Engineer: A cysteine in a surface loop marks this site on an archaeal (2Fe-2S)-binding protein, and a nanobody sits against it.

The target sequence is MAKVYIINDDKWVDVPDGENLGKLDGQSSILFACHEGVCGSCLSHIVEGKENLEEPSDYEKQMLEMMGASEDQRLLCITKIKGGEVKVKQ

The starting nanobody is QVQLVESGGGLVQAGGSLRLSCTASGRTSSITLMAWFRQAPGKEREFLATVYWKYGTTYYMDSVKGRFTISRDKGKNTVYLQMDSLKPEDTAVYYCTARVRGEGPFGYWGQGTQVTVSS

This is the structural model for those sequences.
Amino acid sequence: MAKVYIINDDKWVDVPDGENLGKLDGQSSILFACHEGVCGSCLSHIVEGKENLEEPSDYEKQMLEMMGASEDQRLLCITKIKGGEVKVKQ
Amino acid sequence: QVQLVESGGGLVQAGGSLRLSCTASGRTSSITLMAWFRQAPGKEREFLATVYWKYGTTYYMDSVKGRFTISRDKGKNTVYLQMDSLKPEDTAVYYCTARVRGEGPFGYWGQGTQVTVSS
């Protein structure tokens, strides 16, 4: 069971290992909308545990570049967590 | 700093059309996309469509695909939402938003424009 700390809410949310972090929708204050990586609503900073996330796909890299994301940001709705712990902030 | 001003809302009969506009001013050279959201009374804000600024690539939510068209005019720093085949359930305040390079998600919002669709 992986764990995601939502800095905005000061709480942990459990997710299955290998799960897409779009699963956080409705379980935190992190904004989700399209769930396709296109609107940028889920764009979040990875504060700790970046190594516990799957590397961005070519598609995610393209979308992050197009929207001008910072190096520490990911599109959570299309990001998978391998396991362990990750801390995020929106 | 980016300021956004929406216009074009109003009252329209079901089946009708409206075109919303949103003009950006200030530090507009760093805008990477603009988008439309809406919020009906008592509901959460809903993403509708986005246009990426450089190449004009567009994306739509299924709920509006085929009825709404987002477009932009880079020379006027303006994004449009053409809304066709309007339904009473499209009644909401429509918000324009912009993302600026290197910032968090949607840091700049307009004040909103009311769209009311009568049956």

With both chains numbered sequentially, rather than by an antibody scheme, how do they meet?

Analyst: The structures and binding effects are all computed, and only experiments could confirm them. That cysteine is C39, in a target loop with C34 and V38, beside a helix bearing M63, M66 and M67. The nanobody's F47 and M61 rest on the cysteines, while its Y52 and Y59 span loop and helix. Its T32 and R99 hydrogen-bond to the backbone of target M67, and the rest of CDR3 reaches target S41, G68, S70 and Q90.

Engineer: Taking the start as the working design, what does Y59→W + R101→F + G102→A do?

Analyst: The predicted effect is negative. W59 in CDR2 keeps target V38 but loses M63. In CDR3, F101 lies against target G68 as arginine does, while A102 gives up the hydrogen bonds to G68 and S70. Those losses may matter, but no single edit can be blamed.

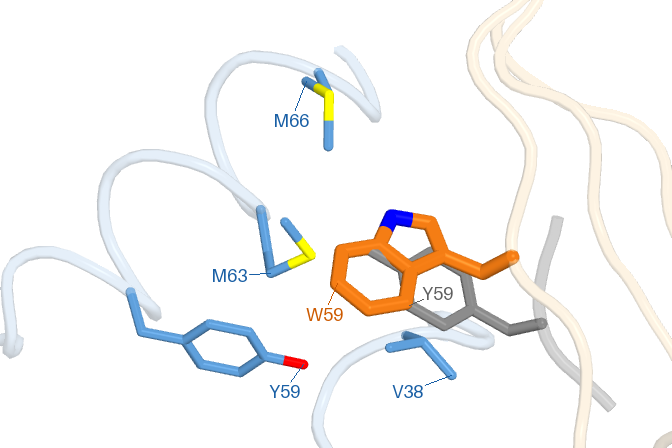
Y59→W near the target's V38, Y59, M63 and M66, with the old side chain gray, the new one orange and target residues blue. In every panel, a dashed line is a polar contact in that particular model; the discussion ignores those that don't recur across predictions.

Engineer: What about F106→Y, in CDR3?

Analyst: The predicted effect is neutral, so the working design stands. The ring still covers target C39 and S41, and tyrosine adds a hydrogen bond to the C39 backbone. That bond may only repay the cost of taking the hydroxyl out of water.

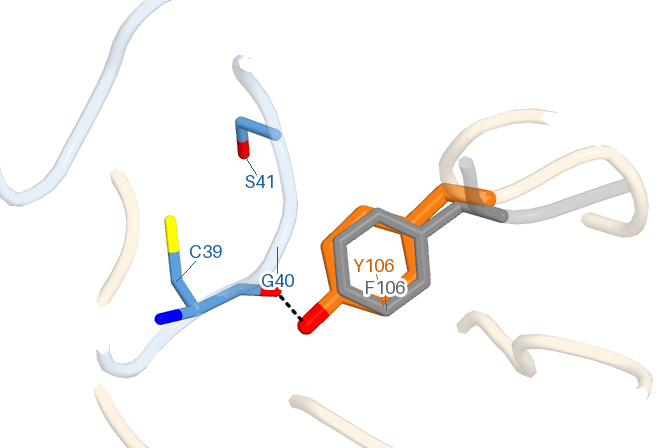
F106→Y beside target C39, G40 and S41.

Engineer: And L33→Q, in CDR1?

Analyst: This has a positive predicted effect and becomes the working design. Leucine only grazes target M67, whereas glutamine hydrogen-bonds to the backbone of target V38 and C39. The binder's R99 also shifts its bonding from the M67 backbone to those of C39 and G40. The likely gain is that an amide satisfies polar loop atoms that a hydrocarbon cannot.

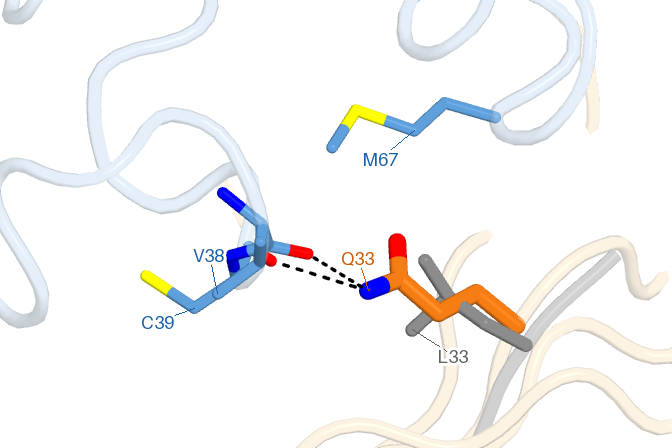
L33→Q with target V38, C39 and M67.

Engineer: How does R101→K fare?

Analyst: It is neutral in the predictions, and arginine stays. Both long, positively charged side chains lie against target G68, so this contact seems not to need arginine's guanidinium group.

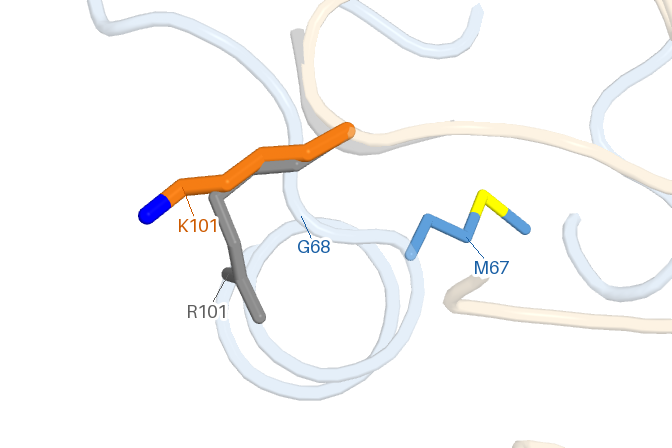
R101→K next to target M67 and G68.

Engineer: What comes of Y59→F + G102→K?

Analyst: The predicted effect is neutral, and neither edit is kept. F59 retains target V38 and M63 and adds M66, suggesting the hydroxyl is dispensable here. K102 keeps the backbone bond to target G68 and adds a bond to the A69 backbone, while the binder's P105 loses target L31.

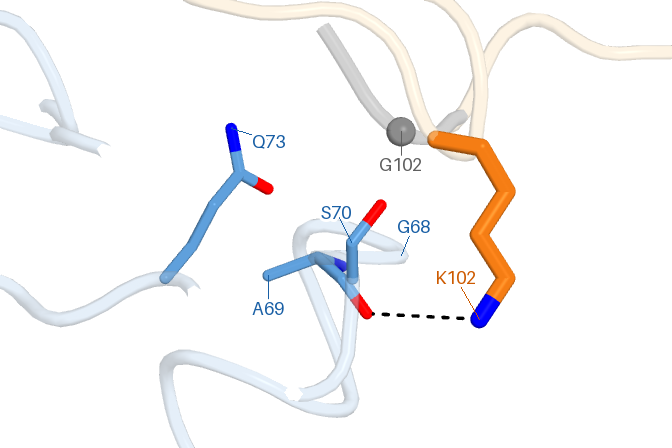
G102→K among target G68, A69, S70 and Q73.

Engineer: What happens with K54→E, a charge reversal in CDR2?

Analyst: Predicted binding is essentially unchanged, so lysine remains. Neither side chain touches the target steadily, which probably explains the indifference. Elsewhere the binder's Y55 gains target M66, while its Q33 and F47 lose contacts with V38.

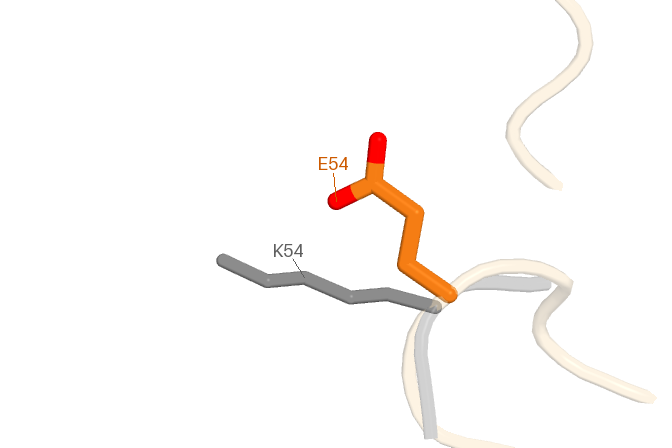
K54→E, with no target residue near enough to draw.

Engineer: And G102→A by itself?

Analyst: The predicted effect is neutral, and glycine stays. The hydrogen bond to target G68 joins two backbones and survives the added methyl group. Alanine is therefore tolerated in this design, though the earlier triple mutant lacks Q33 and is not an exact comparison.

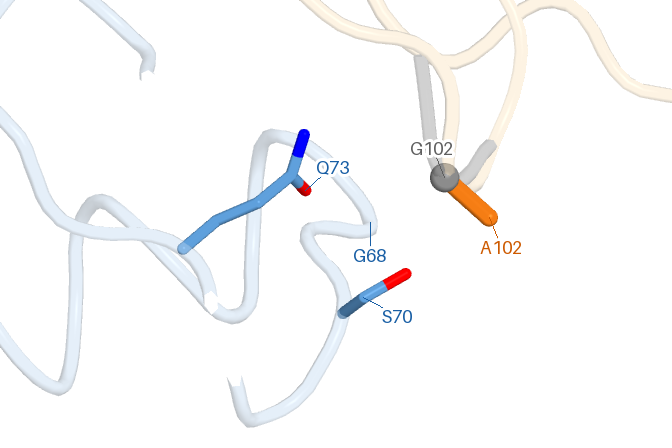
G102→A near target G68, S70 and Q73.

Engineer: What does T32→L + G102→S + E103→M give?

Analyst: A negative predicted effect, so the working design holds. In CDR1, leucine has no hydroxyl to continue threonine's bond to the target M67 backbone, and it hardly touches that residue. S102 loses target G68, and position 103 stays marginal. The binder's R99 also leaves target C39 and G40 for M67. Losing two neighboring backbone anchors is a plausible cause, though the edits cannot be separated.

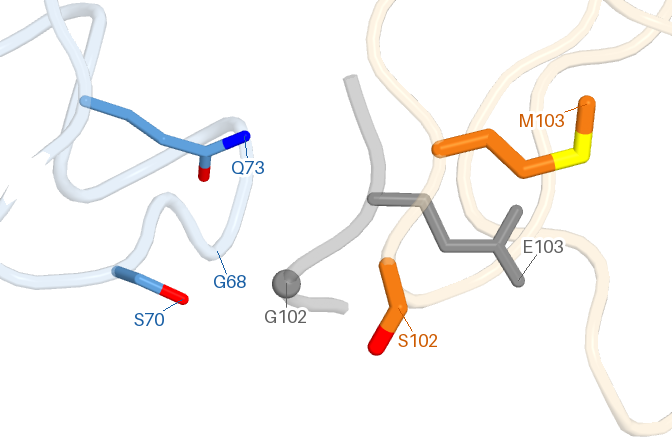
G102→S + E103→M with target G68, S70 and Q73.

Engineer: How about Y52→L + P105→S, in CDR2 and CDR3?

Analyst: The pair is negative for predicted binding and is dropped. Tyrosine bridges the site, bonding to the target V38 backbone while lying on all three helix methionines. Leucine keeps only M66 and M67. S105 retains target Q90 but loses L31, and the binder's Q33 loses its V38 bond. The few new contacts elsewhere apparently do not compensate.

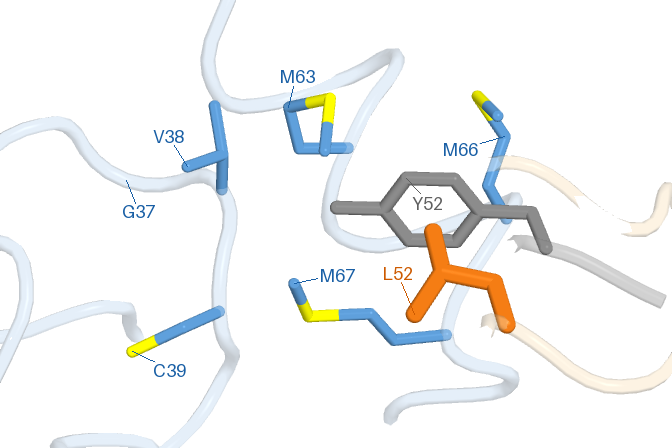
Y52→L between target V38 and the methionines M63, M66 and M67.

Engineer: What does Y59→L do alone?

Analyst: Its predicted effect is strongly negative, and tyrosine stays. Leucine still touches target V38 but no longer M63, while the binder's Q33 loses its V38 bond and P105 loses L31. Since phenylalanine is tolerated in an earlier pair, hydrophobicity alone seems insufficient. A short, branched side chain may fit this spot poorly.

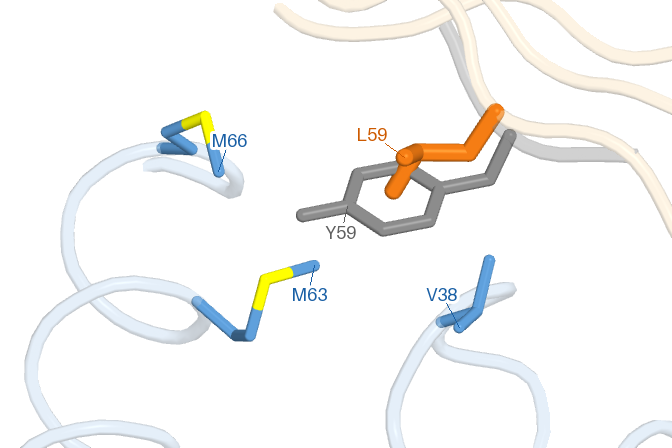
Y59→L beside target V38, M63 and M66.

Engineer: And Q33→Y + Y52→R + G102→Y?

Analyst: The predicted effect is strongly negative, and none is carried forward. The original residues bond to the backbone of target V38, C39 and G68, so three anchors change at once. The mutant has no reliably modelled placement on the target, leaving no new contacts to interpret.

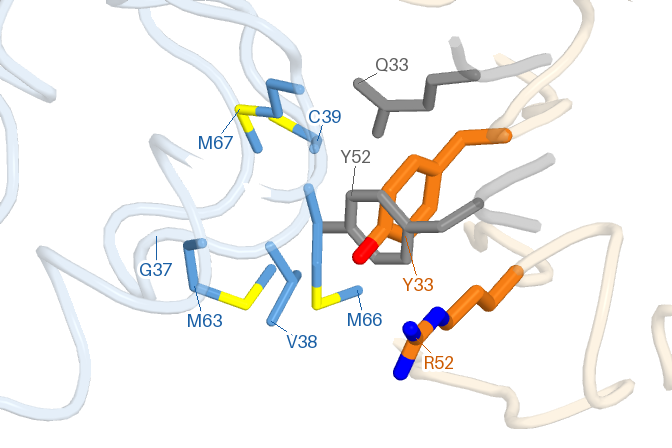
Y52→R + Q33→Y with target V38, C39, M63, M66 and M67.

Engineer: Where does T32→R + Y52→I + R101→G lead?

Analyst: To a large negative effect in the predictions, so it is set aside. R32 and I52 only skim the target helix, without the original bonds to the M67 and V38 backbones, and G101 loses target G68. The binder's Q33 also loses its V38 bond. Stripping contacts from both loop and helix probably explains the drop, with each edit's share unknown.

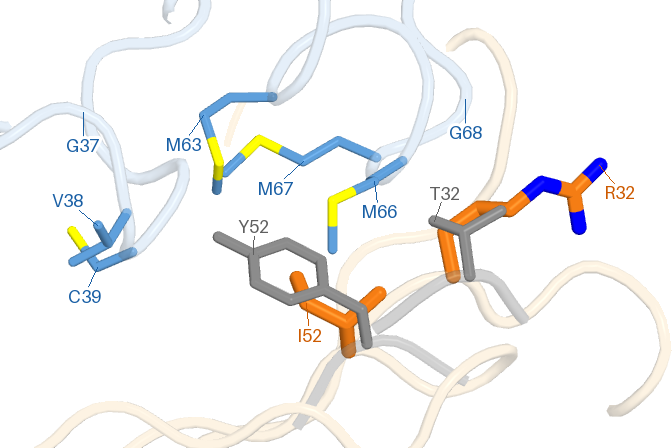
Y52→I + T32→R near target V38, M63, M66, M67 and G68.

Engineer: What about K54→E + R101→K + F106→I?

Analyst: Together they have a positive predicted effect, and all three enter the working design. The local contacts do not explain it: E54 has no steady partner, K101 just brushes target G68, and I106 trades packing on target C39 for a faint touch on S41. Elsewhere the binder's Y55 gains a bond to target E65 and packs against M66, while R99 switches from the loop backbone to M67. The first two edits are neutral singly, which hints at F106→I, but a combined effect is also possible.

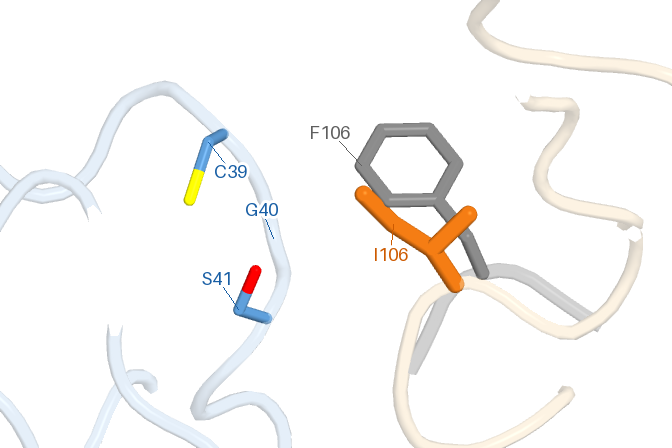
F106→I by target C39, G40 and S41.

Engineer: And T57→Y + G107→A, in CDR2 and CDR3?

Analyst: The predicted effect is positive, making this the working design. Threonine scarcely reaches target M66, while tyrosine packs against it, and aromatic rings generally suit methionine's polarizable sulfur. The binder's Y55 gives up its helix contacts, Y59 exchanges target M63 for a hydrogen bond to E36, and R99 regains target G40. Position 107 has no steady contact either way, but alanine could stiffen CDR3, so the credit belongs to the pair.

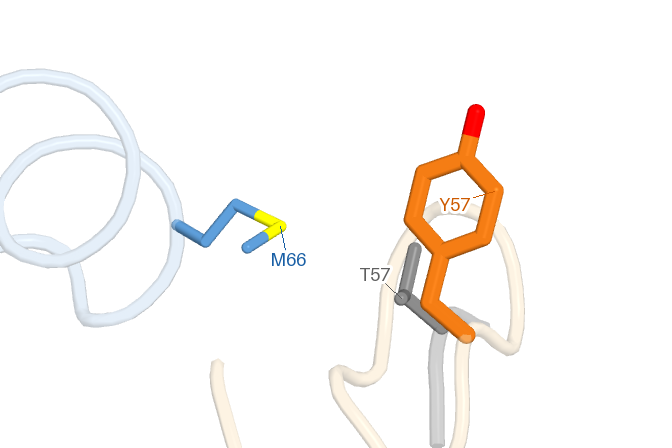
T57→Y beside target M66.

Engineer: How does Y57→I + Y59→R compare?

Analyst: It comes out neutral in the predictions, and both tyrosines stay. I57 still covers target M66, and R59 keeps V38 without the E36 bond. The binder's Q33 and Y55 gain hydrogen bonds as G102 loses its two. Rings are thus not essential in this combination, and arginine's long, flat-ended side chain may stand in for one at position 59.

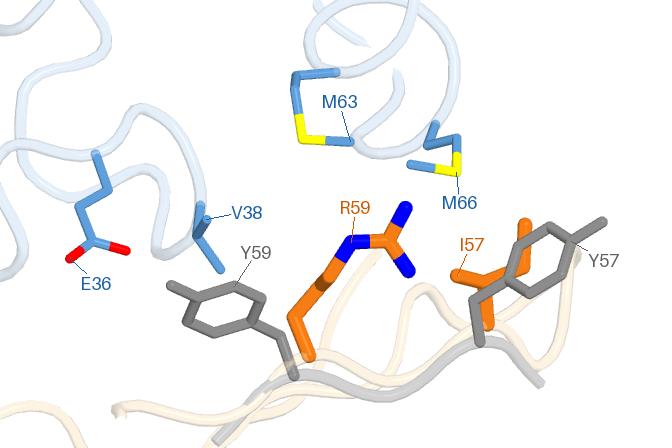
Y59→R + Y57→I with target E36, V38, M63 and M66.

Engineer: What follows from Y57→R + R99→P?

Analyst: A strongly negative predicted effect, and both are discarded. R57 still lies on target M66, but P99 loses arginine's bond to the G40 backbone and its packing on G40 and M67. Further along CDR3, G102 loses its bond to target S70, and P105 slips off S44 and H45. Proline cannot donate a hydrogen bond and may distort the loop, making it the likelier cause, though it is not isolated.

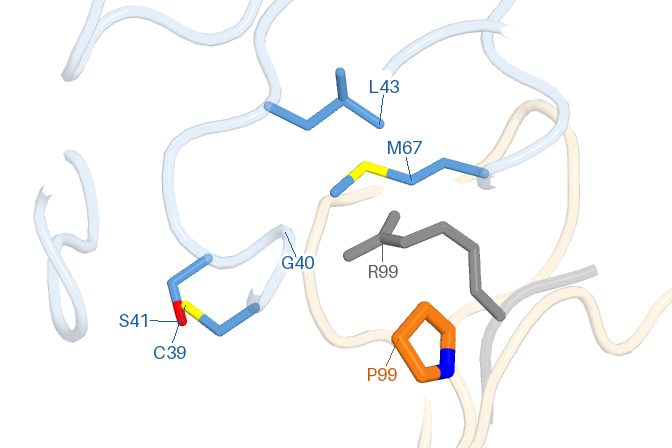
R99→P near target C39, G40, S41, L43 and M67.

Engineer: And Y59→D + I106→P?

Analyst: Here the predicted effect is negative, leaving the working design as it is. D59 keeps target V38 but loses the bond to E36, whose negative charge may repel it. P106 loses isoleucine's contact with target Q90, and the binder's R99 lets go of G40. Either edit could contribute.

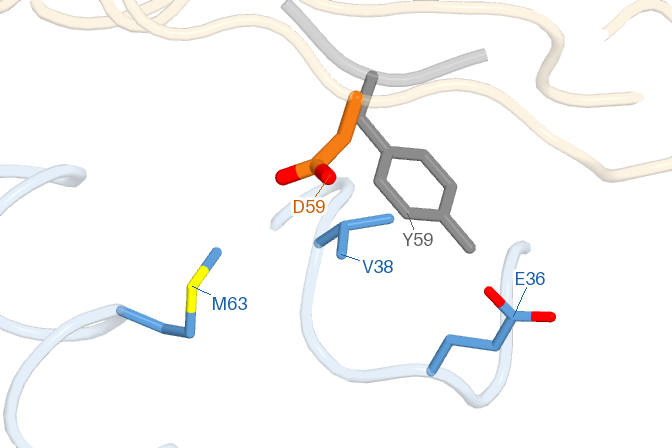
Y59→D next to target E36, V38 and M63.

Engineer: What does Q33→I do?

Analyst: The predicted effect is negative and large, so glutamine stays. Isoleucine preserves the packing on target M67 but cannot bond to the V38 backbone. The binder's G102 and P105 also lose contacts with target S70, S44 and H45. With leucine also predicted to bind less well than glutamine, the polar amide seems to be what matters.

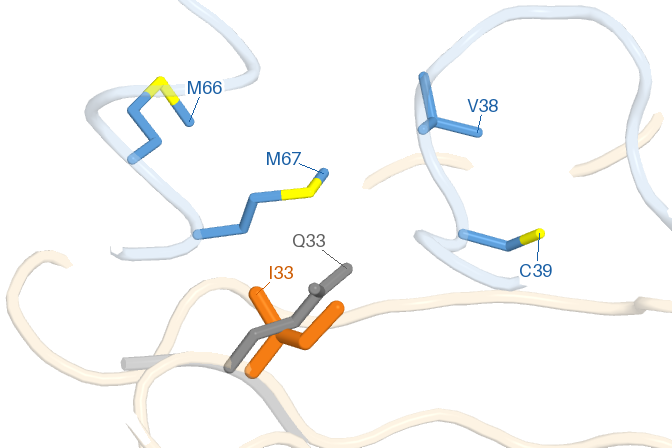
Q33→I with target V38, C39, M66 and M67.

Engineer: Which design ranks best overall?

Analyst: The one carrying L33→Q + K54→E + T57→Y + R101→K + F106→I + G107→A. Its predicted binding is far better than the start's, and its interface is modelled with confidence.

Its sequence is QVQLVESGGGLVQAGGSLRLSCTASGRTSSITQMAWFRQAPGKEREFLATVYWEYGYTYYMDSVKGRFTISRDKGKNTVYLQMDSLKPEDTAVYYCTARVKGEGPIAYWGQGTQVTVSS

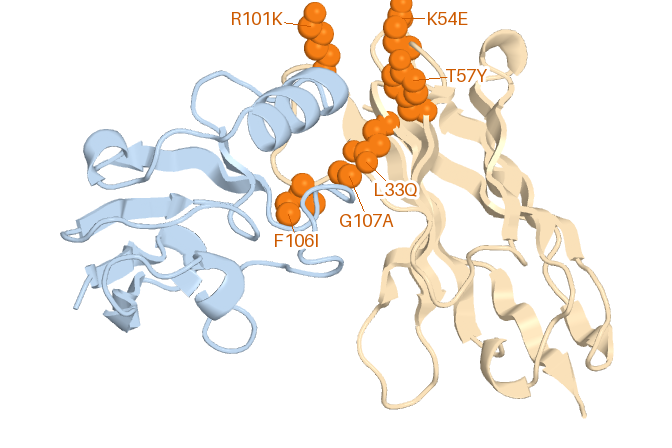
The whole final complex, with the target pale blue, the binder pale orange and side chains that differ from the start as orange spheres.

Engineer: So what does this target want from a binder?

Analyst: The predictions favor hydrogen bonds to its backbone, surrounded by packing on its methionines and cysteine loop. The clearest preference is glutamine at binder position 33, bonding to target V38. Y52 bonds to the same residue while covering M66 and M67, T32 anchors on M67, and R99 reaches G40. Mutants replacing these three fare worse, although always with other edits present.

Around that core, the binder's F47 and M61 cover the cysteine loop, and P105 lies on target L43, S44, H45 and Q90. Position 57 suits tyrosine or isoleucine against target M66. Position 59 suits tyrosine, with phenylalanine and arginine tolerated in paired edits. Position 102 works through its backbone and accepts glycine, alanine or lysine, while positions 54 and 101 tolerate the single swaps tried.

The predictions most clearly disfavor aliphatic hydrophobes at binder position 33 and leucine at 59. Less certainly, they argue against aspartate at 59, proline at 99 or 106, and replacements at 32 or 52 that give up the bonds to the target's backbone.